# Designing a minibinder for a DUF3775 domain-containing protein

The target is a DUF3775 domain-containing protein from Alphaproteobacteria.

Target sequence: MELTIALETLCRIMLRAREYEVLIPDTDPDEGSNASDDGAVDAIEDDGDNPAEAEVRAAVDDLAEDEQTELIALALVGRGDFEAGEWAEALEAAAEESADTADWILAQPAFSTDLENGMAAFDLSCGGIGTIV

Starting binder, 77 residues: SSLREYYEAIGEPLVPQLSALIRAALEGGDYEAIRGRYLEVRALVRKYAPYASEHMQQRLNMRAGWLERVLAELKAQ

Structure prediction before any mutation:
Amino acid sequence: MELTIALETLCRIMLRAREYEVLIPDTDPDEGSNASDDGAVDAIEDDGDNPAEAEVRAAVDDLAEDEQTELIALALVGRGDFEAGEWAEALEAAAEESADTADWILAQPAFSTDLENGMAAFDLSCGGIGTIV
Amino acid sequence: SSLREYYEAIGEPLVPQLSALIRAALEGGDYEAIRGRYLEVRALVRKYAPYASEHMQQRLNMRAGWLERVLAELKAQ
Repeated sequence: MELTIALETLCRIMLRAREYEVLIPDTDPDEGSNASDDGAVDAIEDDGDNPAEAEVRAAVDDLAEDEQTELIALALVGRGDFEAGEWAEALEAAAEESADTADWILAQPAFSTDLENGMAAFDLSCGGIGTIV
Repeated sequence: SSLREYYEAIGEPLVPQLSALIRAALEGGDYEAIRGRYLEVRALVRKYAPYASEHMQQRLNMRAGWLERVLAELKAQ
């Protein structure tokens, strides 16, 4: 398996997605009804602005189309839709996805975990990158 | 268990069959022929997959859903 997307790029996107997921603890419920309720109001009722969301979109939108396909495919493997030996099929499924890649990523309930697990299926990890002295 | 292993063995051949039908539909094959074959495979998936592991269920259900979407697009052409 050869990736066009750089490992450092994967790890940056994983981090940004993880930050987003912490700020948006529930991605399944109707988001429109929860934004103005008690306990969810931080001072931004209609603003929906999530700085982590903007960071994810910027990082993903900088990718070439084939890099975006690889990113989705890794998440599909990590999610359990495909085994690592089915990489060509995972790429095909990812390429079939018609949604904007950032929108797709932000809609996933556990994208950062799926990406981490998908990378691990190919012996890739971020554990050593941020700690190299 | 041996029962889980048995149901895994039944489910495993269904994965490549669904993959082949997906590819045929993506390449613009005969809608009625692909749909007919899919319905046969789907009946087997519905019968046996609930007794297989969650991993096997995920692999089968993902492909069935993908094929249904691709078949809908093929029909609309």

Every structure here is predicted, and every binding outcome is computed from those structures rather than measured.

## Candidate 1

Problem: Following V15->L, H55->R and R59->L, how is the binder predicted to compare with its parent sequence, the starting design?

Solution: It is predicted to bind worse, so the parent stays. On the parent's helix 3, H55 hydrogen-bonds to target E83 and R59 forms salt bridges with target E83 and E86, while V15 on helix 1 only grazes E86. The candidate cannot be placed reliably. Losing R59's charge is a plausible cause, but the swaps come together.

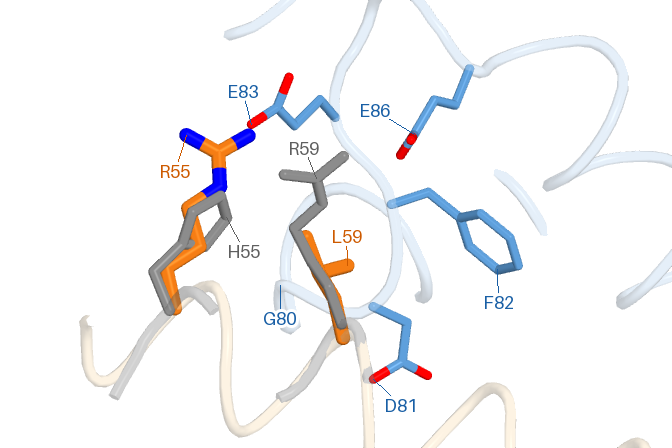
R59->L and H55->R on the earlier pose near target E83 and E86, with old side chains gray, new ones orange and target residues blue. In every panel, a dashed line is a polar contact in that particular model; the description keeps to bonds found in a majority of the models.

## Candidate 2

Problem: Is the M62->Y variant expected to keep, gain or lose binding?

Solution: It is likely to gain a great deal, and becomes the parent sequence. M62, on helix 3, rests against target D81 and F82. Tyrosine keeps those contacts, reaches target A93 and E97, and hydrogen-bonds to E97. A broad ring with a polar tip seems to suit this partly nonpolar, partly acidic patch, even though binder W66 loses touch with F82.

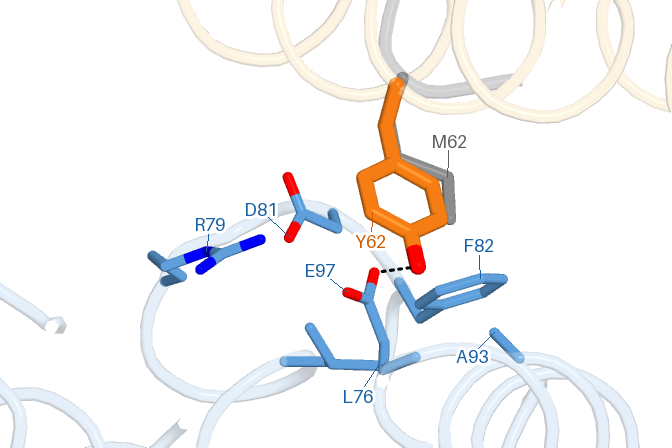
M62->Y among target D81, F82, A93 and E97.

## Candidate 3

Problem: What is the predicted effect of H55->L, R59->H and W66->I on binding?

Solution: Very unfavourable, and the parent stays. All lie on helix 3. Leucine cannot make H55's hydrogen bond to target E83, histidine is shorter than R59 and mostly neutral, and isoleucine is much smaller than W66, which covers target E92, A93 and E96. No dependable pose emerges, and any of these swaps could be responsible.

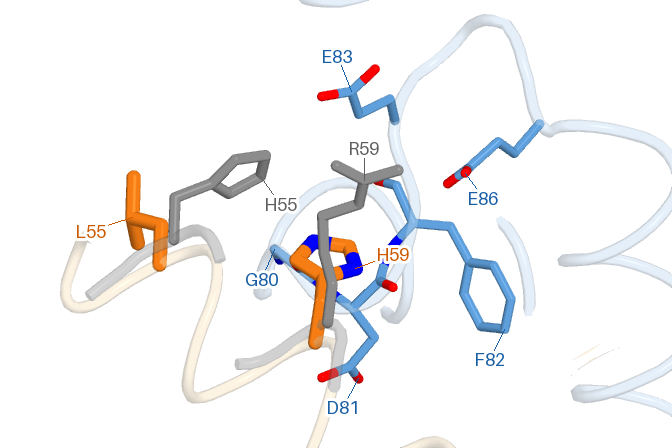
R59->H and H55->L on the earlier pose near target G80, E83 and E86.

## Candidate 4

Problem: Good or bad for predicted binding: R59->Y?

Solution: Very bad, so it is dropped. The salt bridges to target E83 and E86 vanish, and the binder adopts a different pose, with Y59 against target L23. This lone swap suggests that arginine's positive charge helps hold the binder at the acidic loop.

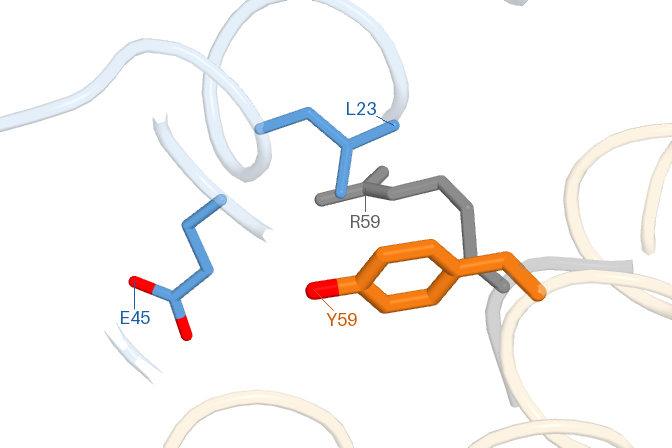
R59->Y near target L23 and E45, with the old binder laid onto the new pose.

## Candidate 5

Problem: If Y62->Q were made, would predicted binding suffer?

Solution: Yes, severely, and Y62 stays. The model no longer settles on a pose. Glutamine can form hydrogen bonds, but it lacks the ring that spans target D81, F82, A93 and E97. A polar tip alone appears insufficient here.

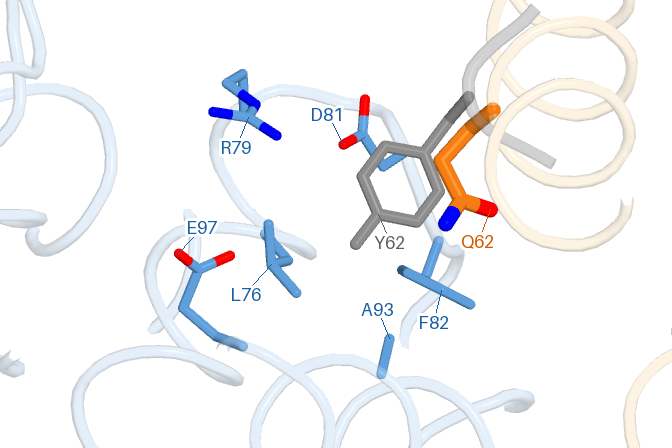
Y62->Q among target D81, F82, A93 and E97.

## Candidate 6

Problem: Following Q58->R, how is the binder predicted to compare with the parent sequence?

Solution: It is predicted to bind better, and becomes the parent. Q58, on helix 3, touches target G80 and hydrogen-bonds to target D81. Arginine makes a salt bridge with D81, lies against target R79 and G80, and hydrogen-bonds to the R79 backbone. These gains apparently outweigh having R79's positive charge close by.

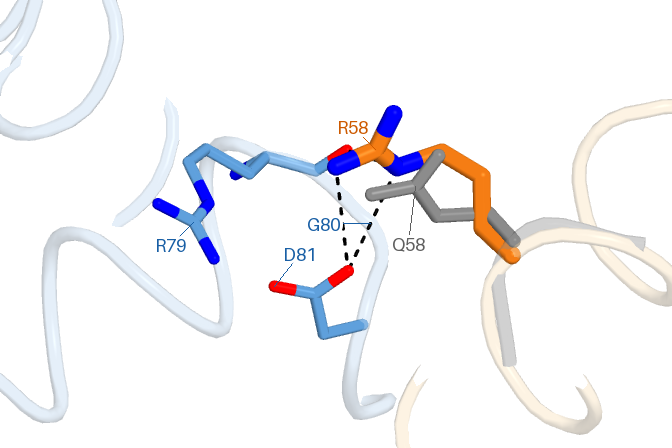
Q58->R beside target R79, G80 and D81.

## Candidate 7

Problem: Should we expect V15->T, L26->I and R59->Q to keep, gain or lose binding?

Solution: A heavy loss is likely, so the parent stays. On helix 1, V15 only brushes target E86, and L26 target E92 and E96. Neutral glutamine cannot replace R59's salt bridges, which makes it the leading suspect, though the candidate's pose is too uncertain to inspect.

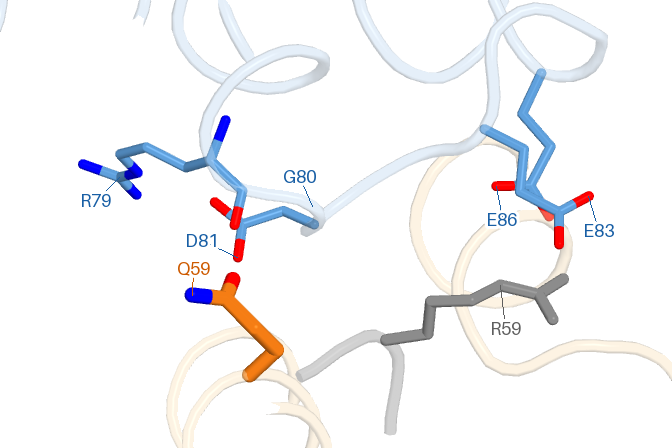
R59->Q on the earlier pose near target D81, E83 and E86.

## Candidate 8

Problem: How would you characterise the predicted effect of R63->Q?

Solution: Strongly unfavourable, and R63 is retained. From helix 3, this arginine hydrogen-bonds to the target's D81 backbone, leans on F82 and forms salt bridges with E86 and E89. With the shorter, uncharged glutamine there is no reliable placement, suggesting that the site needs both reach and charge.

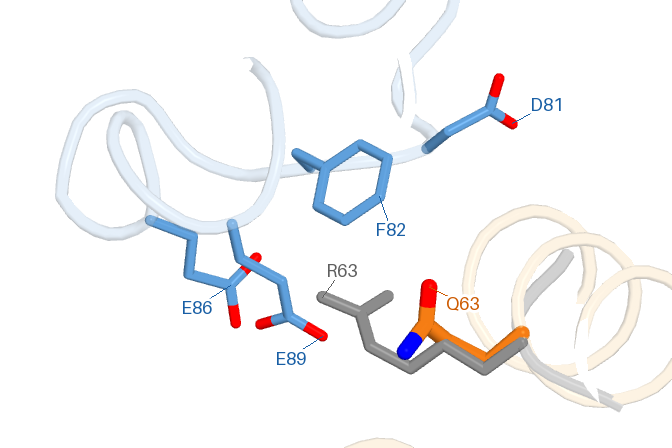
R63->Q on the earlier pose near target D81, F82, E86 and E89.

## Candidate 9

Problem: Good or bad for predicted binding: L26->R, L39->E and R58->N?

Solution: Good, and all are carried into the new parent sequence. Where L26 only skims target E92 and E96, R26 forms salt bridges with them. N58 keeps the hydrogen bond to the target's R79 backbone, shedding both the D81 salt bridge and the like-charge encounter with R79. Position 39, on helix 2, has no steady target contact before or after, and binder H55 loses its hydrogen bond to target E83. R26 is an appealing explanation for the gain, but it is not tested alone.

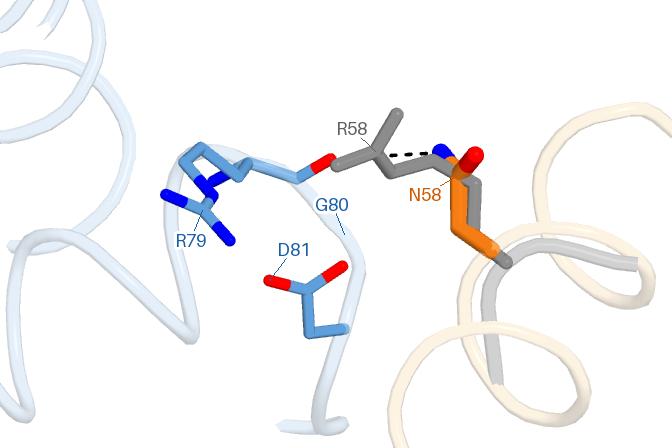
R58->N beside target R79, G80 and D81.

## Candidate 10

Problem: If A20->S were made, would predicted binding suffer?

Solution: No, it would hold about steady, and the parent stays. Neither residue at this helix 1 position keeps contact with the target, so the added hydroxyl finds no lasting partner there.

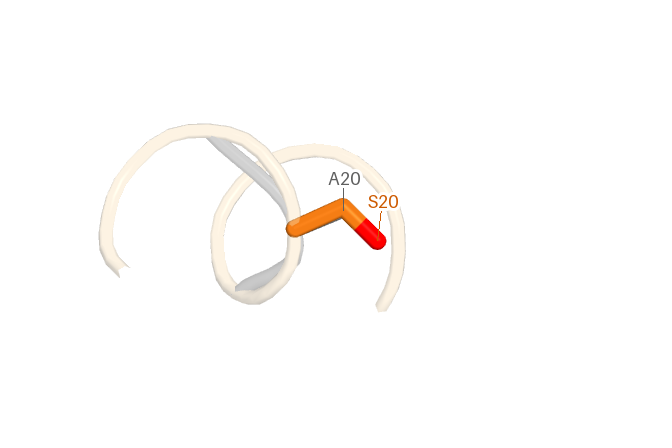
A20->S, with no target residue close enough to draw.

## Candidate 11

Problem: Following Y62->L, R63->I and R69->K, how is the binder predicted to compare with the parent sequence?

Solution: It is predicted to bind far worse, and is discarded. All lie on helix 3. Leucine lacks the ring and hydroxyl of Y62, which by now also touches target L76. Isoleucine cannot supply R63's salt bridges. Lysine keeps the charge that R69 pairs with target E97, so it is chemically the mildest swap, but with no trustworthy pose the effects cannot be separated.

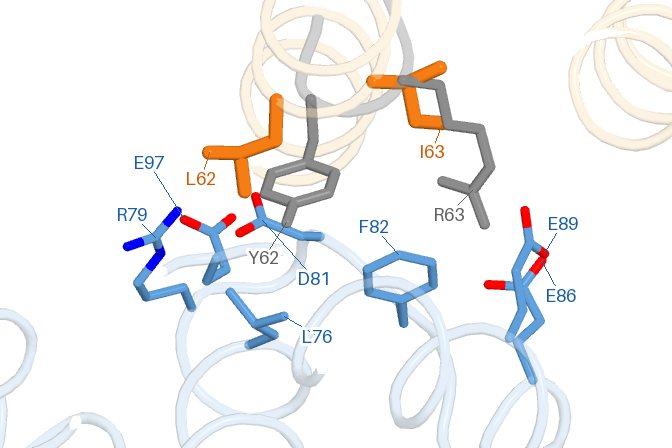
Y62->L and R63->I on the earlier pose near target F82, E86, E89 and E97.

## Candidate 12

Problem: Is a variant with E27->A, A49->S and N58->R expected to keep, gain or lose binding?

Solution: It is likely to keep it, and the parent stays. Positions 27 (helix 1) and 49 (helix 2) have no stable target contacts either way. R58 keeps the R79 backbone bond and restores the salt bridge with target D81, along with the nearness to R79's like charge. Binder H55 trades a hydrogen bond to the target's G80 backbone for one to E83. These changes may cancel, leaving asparagine and arginine about equally suitable.

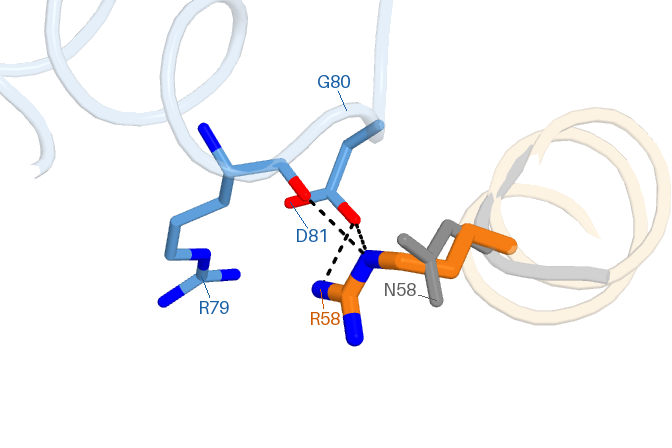
N58->R beside target R79, G80 and D81.

## Candidate 13

Problem: What effect on binding is predicted for R26->N, R63->H and W66->Y?

Solution: A very unfavourable one, so the parent stays. The swaps remove the arginines that pair with target E92 and E96 (R26) and with E86 and E89 (R63). They also shrink W66, which here lies across target F82, E89, E92 and A93 and hydrogen-bonds to E96. The pose becomes unreliable, and we cannot tell whether Y66 alone would be tolerated.

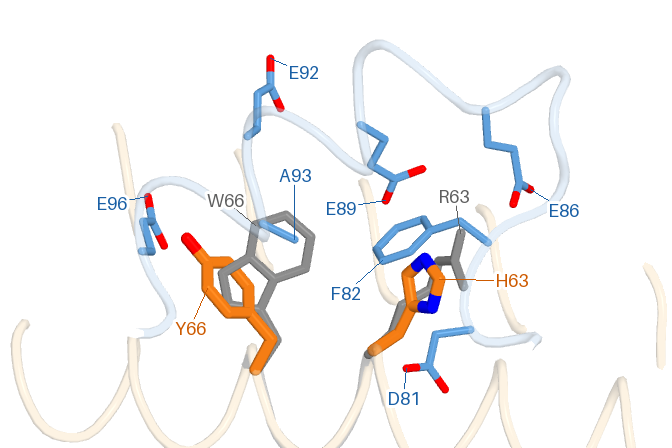
W66->Y and R63->H on the earlier pose near target F82, E86, E89, E92 and E96.

## Candidate 14

Problem: Good or bad for predicted binding: R59->I?

Solution: Very bad, and R59 stays. Isoleucine offers a short, branched hydrocarbon to target E83 and E86, and no convincing complex results. Like tyrosine, it has no positive charge, strengthening the inference that these salt bridges anchor the binder.

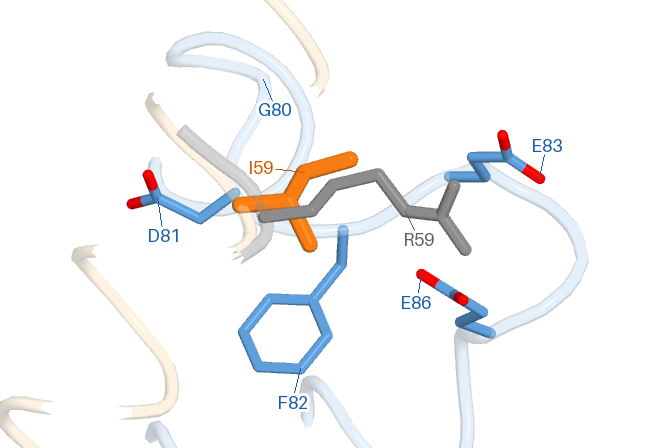
R59->I on the earlier pose near target F82, E83 and E86.

## Candidate 15

Problem: If I34->V were made, would predicted binding suffer?

Solution: No, it would stay about level, and the parent is kept. This helix 2 position has no persistent target contact with either residue, so trimming one carbon probably leaves the interface alone.

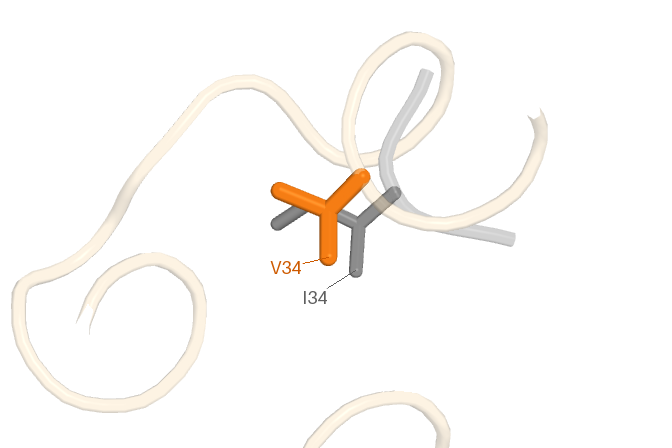
I34->V, with no target residue near enough to draw.

## Candidate 16

Problem: Following G36->K, how is the binder predicted to compare with the parent sequence?

Solution: It is predicted to bind comparably, so the parent stays. Like the glycine, this helix 2 lysine makes no steady target contact. Even against an acidic target, a positive charge seems to add little without a partner in reach.

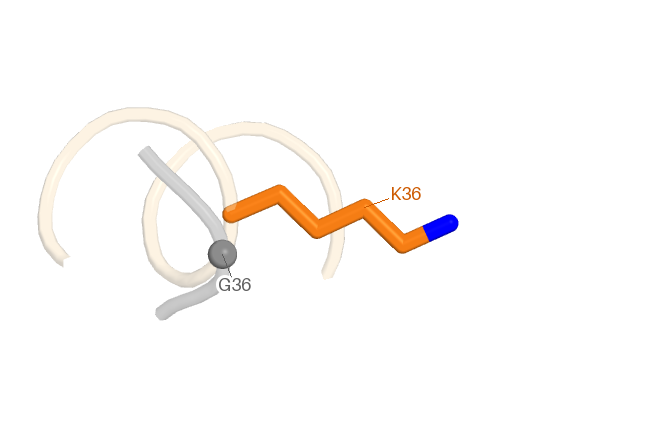
G36->K, with no target residue within drawing range.

## Candidate 17

Problem: Would you expect N58->G to keep, gain or lose binding?

Solution: It is likely to lose binding, and N58 stays. The hydrogen bond to the target's R79 backbone disappears, leaving only a faint touch on D81. That loss may explain the decline, and glycine may also loosen helix 3.

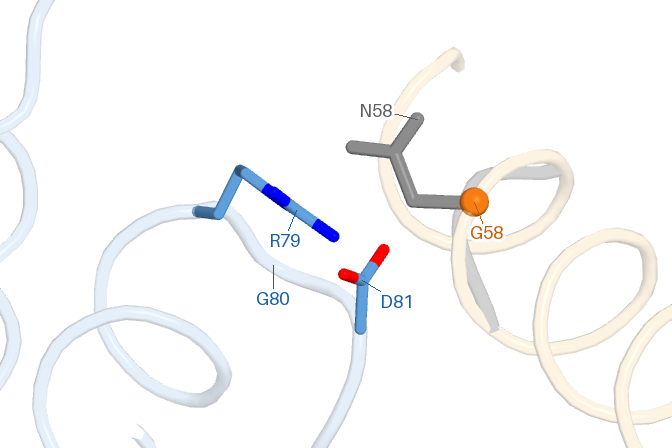
N58->G beside target R79, G80 and D81.

## Candidate 18

Problem: How would you characterise the predicted effect of R26->Q, R69->M and V70->I?

Solution: Strongly unfavourable, so the parent stays. Neutral residues replace R26, the partner of target E92 and E96, and R69, the partner of target E97. V70, on helix 3, only just reaches E96. The candidate has no credible pose. Lost charge pairing along this acidic target helix is a reasonable explanation, though no swap is isolated.

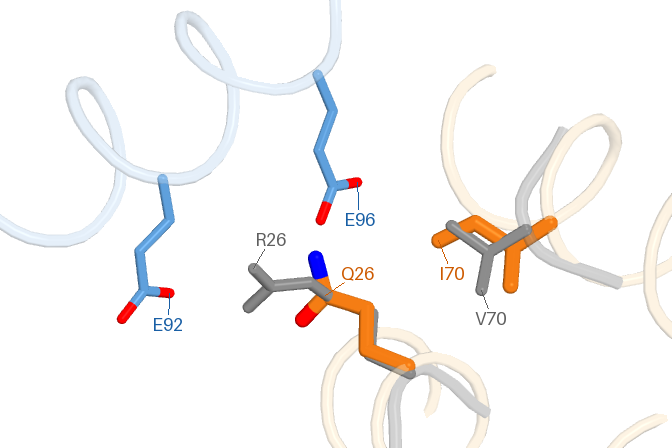
R26->Q and V70->I on the earlier pose near target E92 and E96.

## Candidate 19

Problem: Good or bad for predicted binding: N58->Y?

Solution: Very bad, and it is dropped. N58 hydrogen-bonds to the target's R79 backbone, whereas with tyrosine the binder cannot be positioned with confidence. Long, flexible arginine fits here, so the difficulty may be the rigid, bulky ring rather than length.

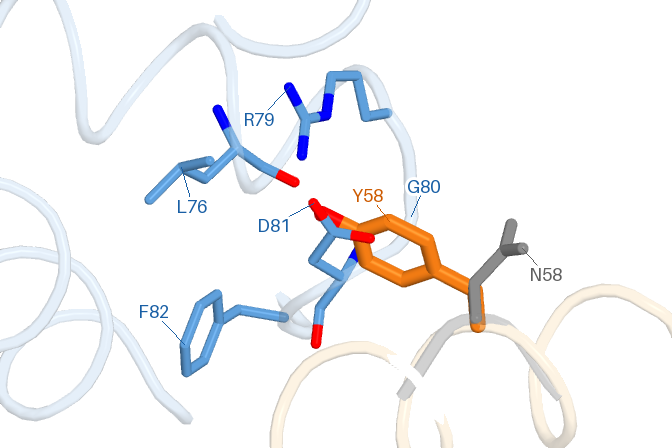
N58->Y on the earlier pose near target R79, G80 and D81.

## What this target wants from a binder

The best design is candidate 9, which differs from the start by L26->R, L39->E, Q58->N and M62->Y. It is predicted to bind far better, with a confidently modelled interface.

Final sequence: SSLREYYEAIGEPLVPQLSALIRAAREGGDYEAIRGRYEEVRALVRKYAPYASEHMQNRLNYRAGWLERVLAELKAQ

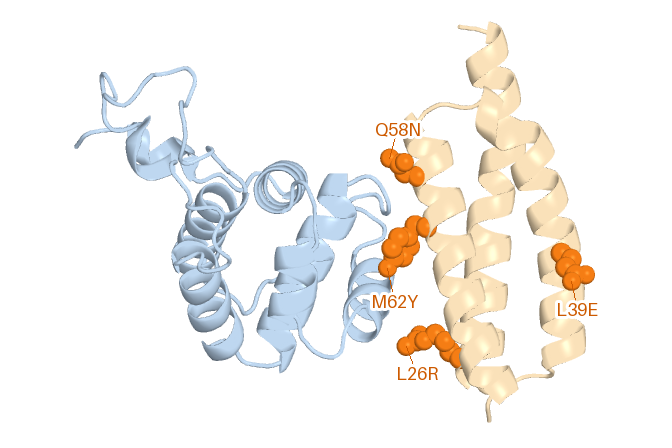
The final complex, with the target pale blue, the binder pale orange and side chains that differ from the start as orange spheres.

The predictions favor a binder whose helix 3 meets the target's acidic loop and neighbouring helix with arginines and aromatic rings. The firmest evidence, from single swaps, supports R59 against target E83 and E86, R63 against E86 and E89, and Y62 spread across L76, D81, F82 and A93 with a hydrogen bond to E97. At binder position 58, the predictions favor asparagine or arginine, each able to hydrogen-bond to the target's R79 backbone.

Other contacts are worth keeping, though none is tested alone. Binder W66 covers target F82, E89, E92 and A93, R26 pairs with E92 and E96, and R69 pairs with E97. Binder S19 hydrogen-bonds to target E89, and H55 to the G80 backbone.

The predictions argue against neutral replacements for R59 or R63, giving up the ring at 62, and placing glycine or tyrosine at 58. The swaps tried away from the interface, at binder positions 20, 34 and 36, make little predicted difference.